# Mutating a nanobody against a ParB/Sulfiredoxin domain-containing protein

The target, a ParB/Sulfiredoxin domain-containing protein or one domain of it: MGKTYSVDALLDLTRNTPVVDFDLKRVTWMIDDDYDVKRMRAADISVPIIVTQLPTGEWVTLDGYHRVIKAAWQEKRKTIPAKIVTPQMLKTL

The starting nanobody: EVQLVESGGGLVQPGGSLRLSCAASGSISNILKEAWYRQAPGKGRELVAGIYLGTVLSYADSVKGRFTISRDNAKNTLYLQMNSLRPEDTAVYYCAFLKLNLRSRSLKDYWGQGTLVTVSS

The site on the target combined strand residues, including L54, V60 and L62, with helical residues such as Y65, P87, L90 and K91 and the N-terminal segment from M1 to Y5. In the starting design, the binder's CDR1 touched target L54, and CDR2 lay against the helix bearing P87. CDR3 reached target V60, L62 and Y65 and formed backbone hydrogen bonds with K3 and Y5.

All structures were computer models, and their effects on binding were predicted rather than measured. Residues are numbered sequentially along each chain, not by an antibody scheme. Every mutation was made in the binder and compared with the current lead, the best design up to that point.

## 1. S58Y

S58Y in CDR2 gave a predicted loss of affinity. Serine had rested against target K91, and tyrosine did the same, while binder L32 gained contact with target T52. The much larger ring found no new partner, but the contacts did not explain the loss. The starting design remained the lead.

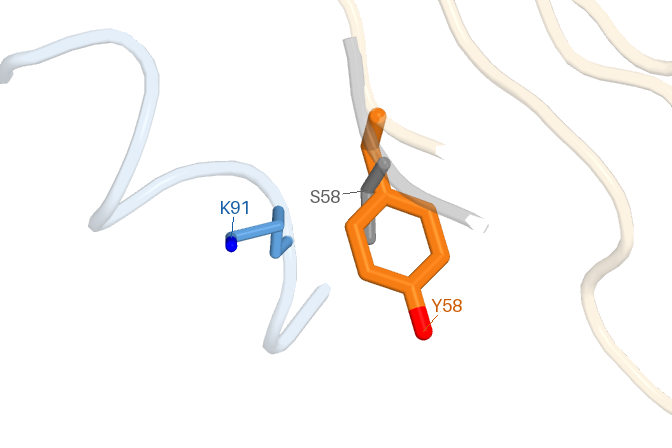
S58Y beside target K91, with the old side chain in gray, the new one in orange and target residues in blue. The close-ups each come from a single predicted structure, whose polar contacts are dashed; only those that persist from model to model count as bonds in the text.

## 2. L32Q

With L32Q in CDR1, predicted affinity decreased sharply. Leucine had only grazed target T52, L54 and L90, a largely nonpolar group. The variant could not be placed on the target with confidence, so its contacts were unknown. A polar amide may have been poorly suited to these surroundings, and leucine was kept.

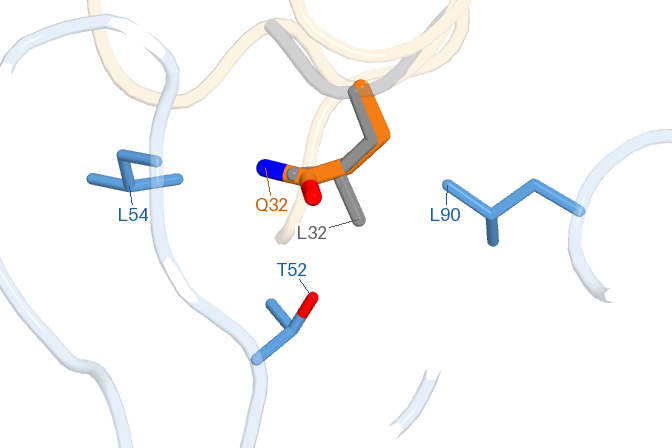
L32Q overlaid on the earlier design's pose, near target T52, L54 and L90.

## 3. V56L

Predicted affinity increased with V56L in CDR2. Valine had touched only target P87, whereas leucine also reached Q88 and K91. Its extra length probably let it cover more of the helix, including the hydrocarbon portions of those polar side chains.

Elsewhere, binder S58 formed a hydrogen bond with target K91, binder L32 met target T52, and binder L102 shifted from target V60 to W29. This design became the current lead.

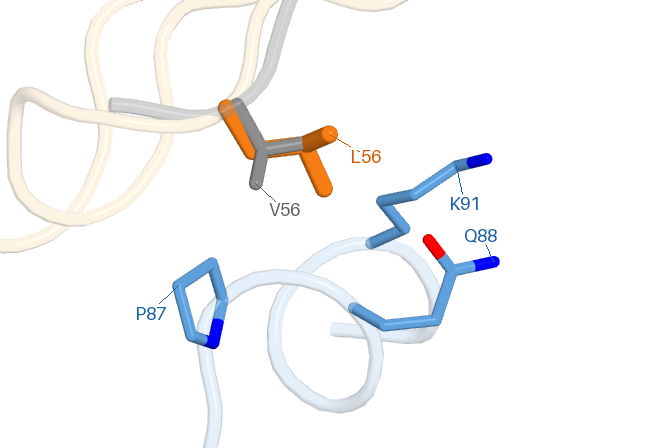
V56L with target P87, Q88 and K91.

## 4. L100F

L100F in CDR3 produced a predicted gain. Leucine had sat on target V60 and L62; phenylalanine held both and added M30. The broad aromatic ring probably covered this hydrophobic patch more completely, shielding more of it from water. The mutation was carried forward with V56L.

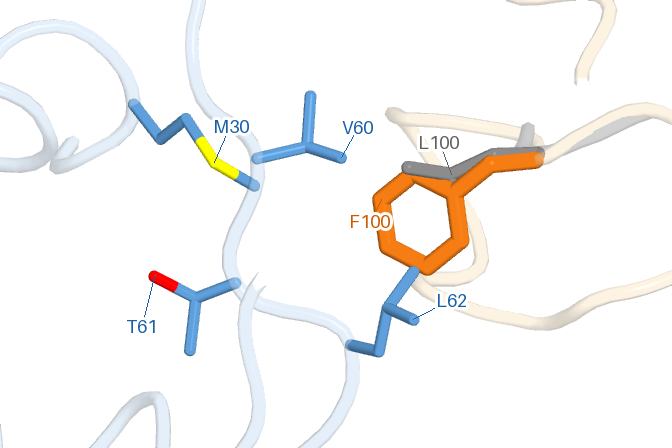
L100F with target M30, V60, T61 and L62.

## 5. L98F

The same substitution nearby in CDR3, L98F, decreased predicted affinity. Phenylalanine retained leucine's contact with target Y5 and added L93, and binder K108 met target K3. However, binder L56 lost contact with target K91. The larger ring may have nudged the binder away from a better fit elsewhere, so a new hydrophobic contact was no guarantee of improvement. The lead kept L98.

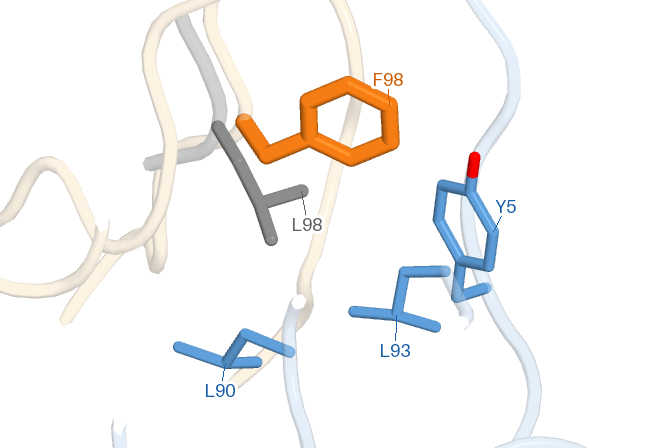
L98F with target Y5, L90 and L93.

## 6. L32E

L32E led to a large predicted loss. In the current lead, this CDR1 leucine lay against target T52; with glutamate, modelling gave no reliable arrangement of the complex. Both the neutral amide and the acid had now fared badly here. This suggested a need for a nonpolar side chain, either to face the target or to support the loop's own shape. The mutation was discarded.

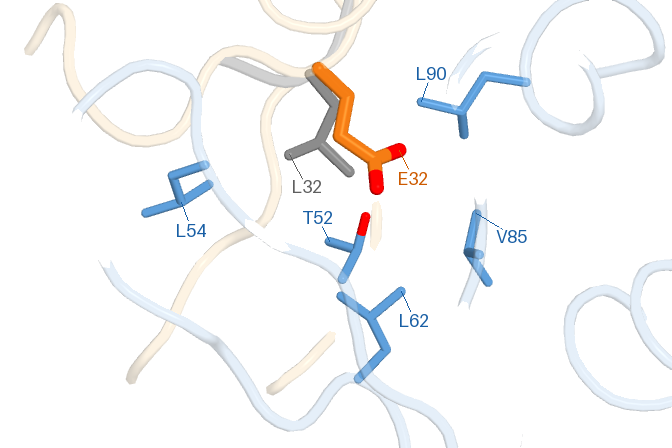
L32E overlaid on the earlier design's pose, near target T52, L54, L62, V85 and L90.

## 7. F100V

For F100V, the result was a predicted loss. Of the target residues beneath the phenylalanine, valine kept L62 but lost M30 and V60. Binder L102 regained target V60, while other contacts disappeared, including the hydrogen bond from binder S58 to target K91. Valine was hydrophobic but probably too short to span the patch, and F100 stayed.

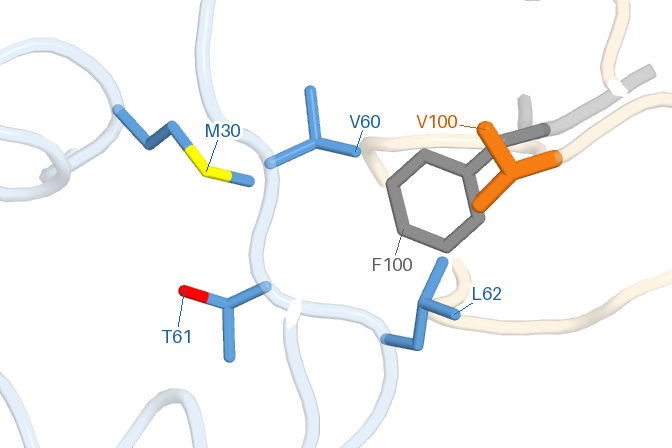
F100V with target M30, V60, T61 and L62.

## 8. R105F

R105F in CDR3 left predicted affinity essentially unchanged. Arginine had lain against target Y65, and phenylalanine took over that contact. Binder F100 also touched target T61, and binder L102 touched target V60. Either a guanidinium group or an aromatic ring can rest on a tyrosine, which may explain the even exchange. The lead kept R105.

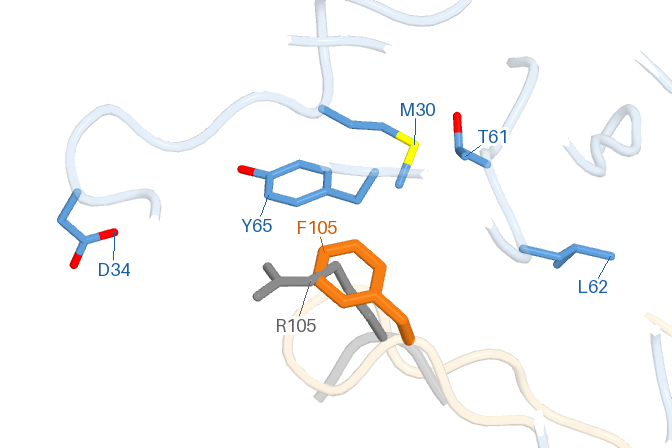
R105F with target M30, D34, T61, L62 and Y65.

## 9. N30D

The CDR1 mutation N30D made no appreciable difference to predicted affinity. Aspartate sat against target L54 as asparagine had, while binder D109 lost its packing against target K3. The two side chains are similar in size, and neither offers much nonpolar surface to a leucine. The mutation was not retained.

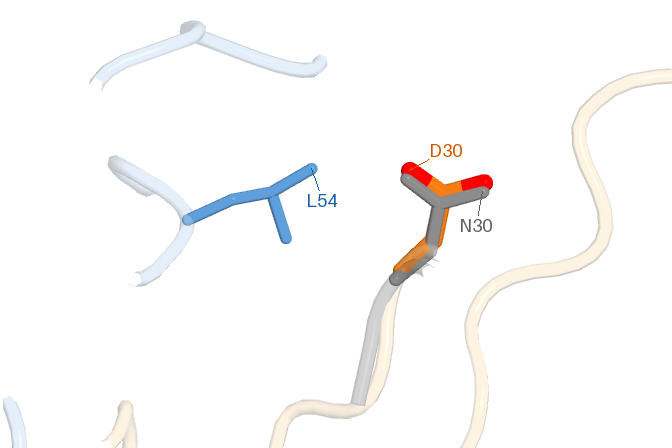
N30D beside target L54.

## 10. G54V

Predicted affinity held steady with G54V in CDR2. Glycine had only brushed target P55, whereas valine made full contact with it. Binder L32 moved from target T52 to L54 and P55, binder L53 moved from target T86 to P55, and binder L56 lost target K91. These gains and losses may have cancelled, and the current lead was unchanged.

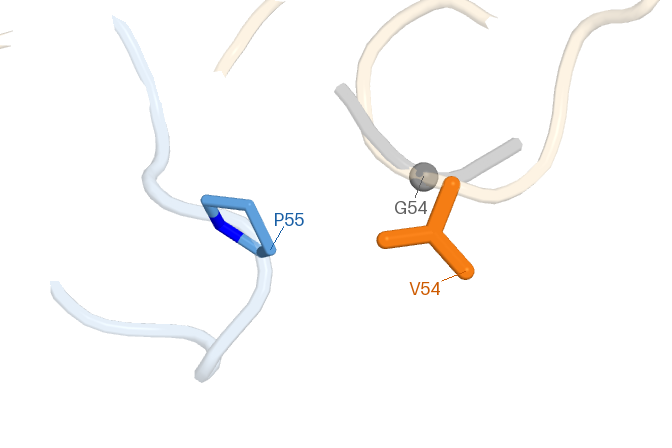
G54V beside target P55.

## 11. N30A

N30A brought a predicted gain. Alanine touched target L54, just as asparagine had, so the contacts alone did not account for the result. One plausible reading was that a methyl group suited the neighboring leucine better than a polar group, which would be partly deprived of water there. That also fitted the neutral outcome with aspartate. N30A joined V56L and L100F in the current lead.

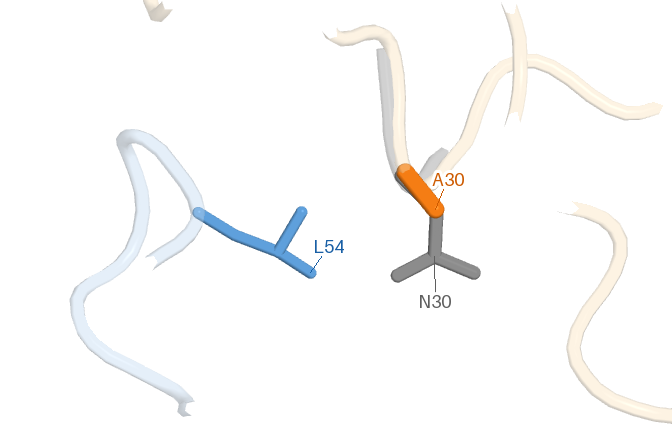
N30A beside target L54.

## 12. G54D

G54D was neutral for predicted affinity. Aspartate turned glycine's marginal contact with target P55 into a closer one, while binder L32 gained target L90 and binder L98 gained target L93. Since valine and aspartate had given the same outcome, touching this proline probably contributed little. Glycine was kept.

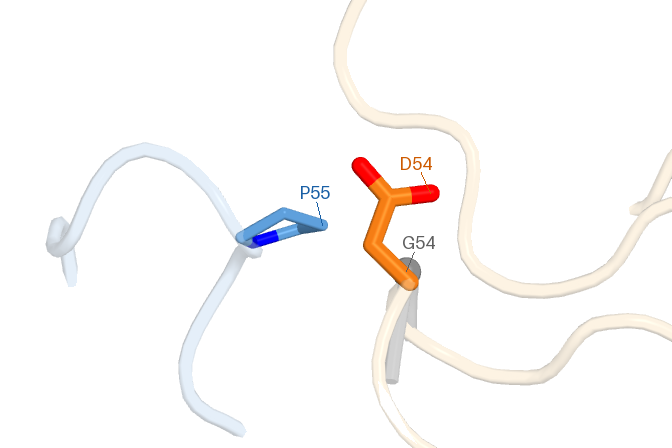
G54D beside target P55.

## 13. S106D

No clear change in predicted affinity followed S106D in CDR3. Serine had been just within reach of target T4, and aspartate settled against it; binder D109 also met target G2. The carboxylate gained no hydrogen bond or salt bridge with the target, which may explain the lack of benefit. The lead retained serine.

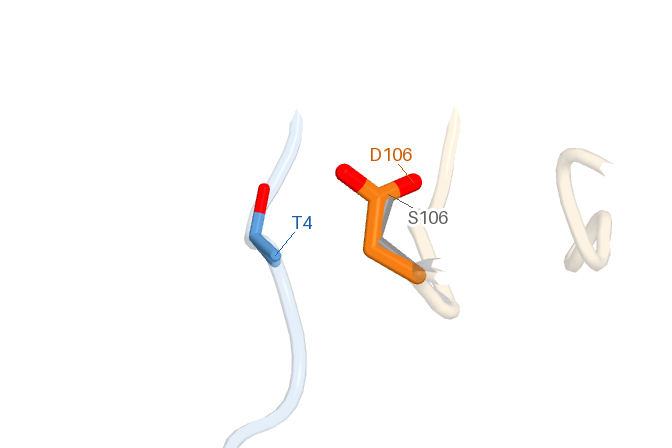
S106D beside target T4.

## 14. I31V

With I31V in CDR1, predicted affinity stayed about the same. Isoleucine and valine both lay at the fringe of the interface, scarcely touching target P55. Removing one carbon so far from close contact presumably cost little, and the mutation was not adopted.

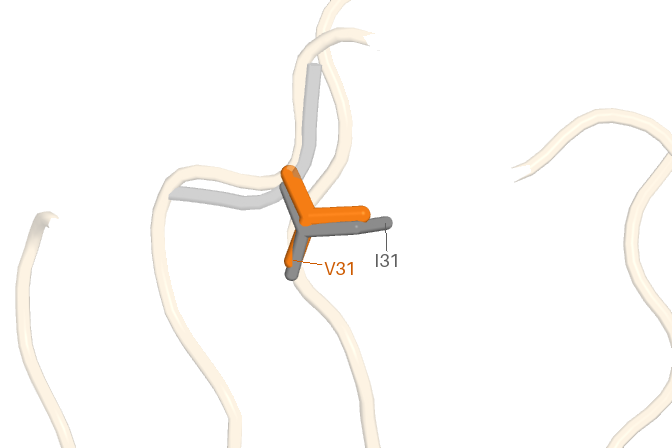
I31V, with no target residue close enough to be drawn.

## 15. R105L

R105L yielded neither a predicted gain nor a loss. Leucine preserved the contact with target Y65, and binder F100 gained target T61. Charged, aromatic and aliphatic side chains had now performed alike here, suggesting that the positive charge was dispensable. Arginine remained in the lead.

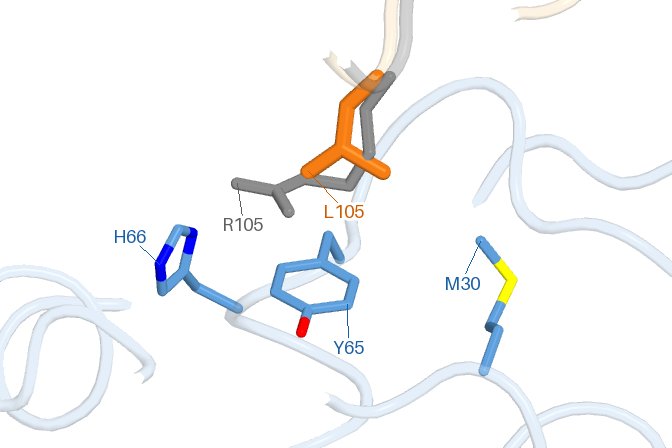
R105L with target M30, Y65 and H66.

## 16. Y52W

The CDR2 mutation Y52W had little effect on predicted affinity. Tryptophan covered the same target residues as tyrosine: P87, L90 and K91. Binder L32 gained target L90 and binder F100 gained target T61, but binder K33 lost its hydrogen bond to the backbone of target L93. Either ring appeared to suit this helical surface, and tyrosine was kept.

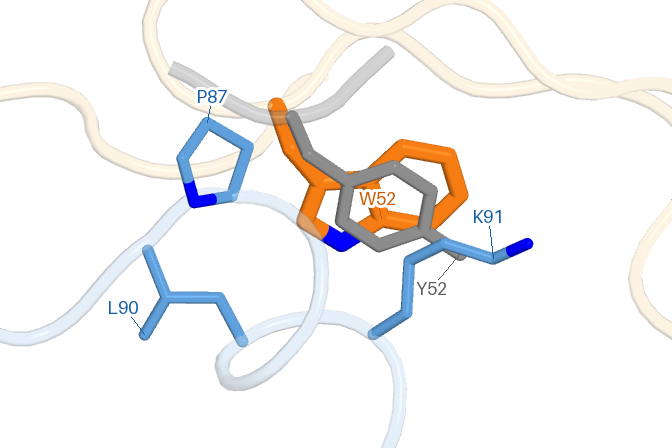
Y52W with target P87, L90 and K91.

## 17. F100P

Predicted affinity decreased steeply with F100P. Proline kept target L62 but gave up M30 and V60. Other CDR3 contacts were rearranged: binder L102 moved from target W29 to M30, and binder R105 left target Y65 for a backbone hydrogen bond with V7. Like valine, proline probably covered too little of the patch, and its constrained backbone may also have distorted the loop. The mutation was rejected.

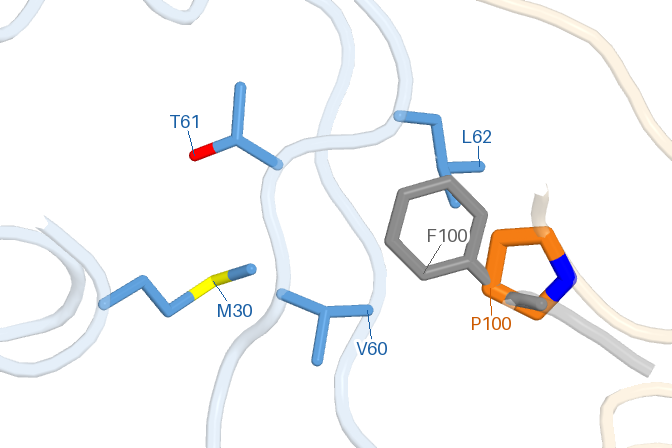
F100P with target M30, V60, T61 and L62.

## The final design

The best design was N30A+V56L+L100F, from design 11. It showed a large predicted gain over the starting nanobody, and its interface was modelled with confidence.

Final sequence: EVQLVESGGGLVQPGGSLRLSCAASGSISAILKEAWYRQAPGKGRELVAGIYLGTLLSYADSVKGRFTISRDNAKNTLYLQMNSLRPEDTAVYYCAFLKFNLRSRSLKDYWGQGTLVTVSS

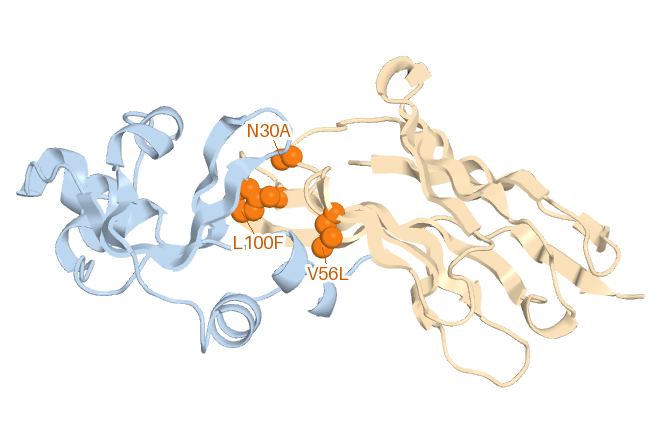
The final complex, with the target in pale blue, the binder in pale orange and the side chains of N30A+V56L+L100F as orange spheres.

## What the target wants from a binder

The predictions favored nonpolar side chains sized to each part of the site. The patch formed by target M30, V60 and L62 was best served by a large ring at binder position 100, where phenylalanine surpassed leucine, valine and proline. The target helix around P87 and K91 favored leucine over valine at binder position 56 and accepted either tyrosine or tryptophan at 52. Beside target L54, alanine was preferred at binder position 30, and leucine was the best residue tried at 32, near target T52.

The final model also retained the backbone hydrogen bonds of binder L107 and D109 with target Y5 and K3, respectively, and the bond from binder K33 to the backbone of target L93. These looked worth preserving, although no mutation tested them directly. Binder positions 31, 54, 105 and 106 tolerated the substitutions tried without a predicted gain.

The predictions argued most strongly against a polar or charged side chain at binder position 32 and proline at 100. They also disfavored shrinking the side chain at 100 or placing bulky rings at 58 and 98.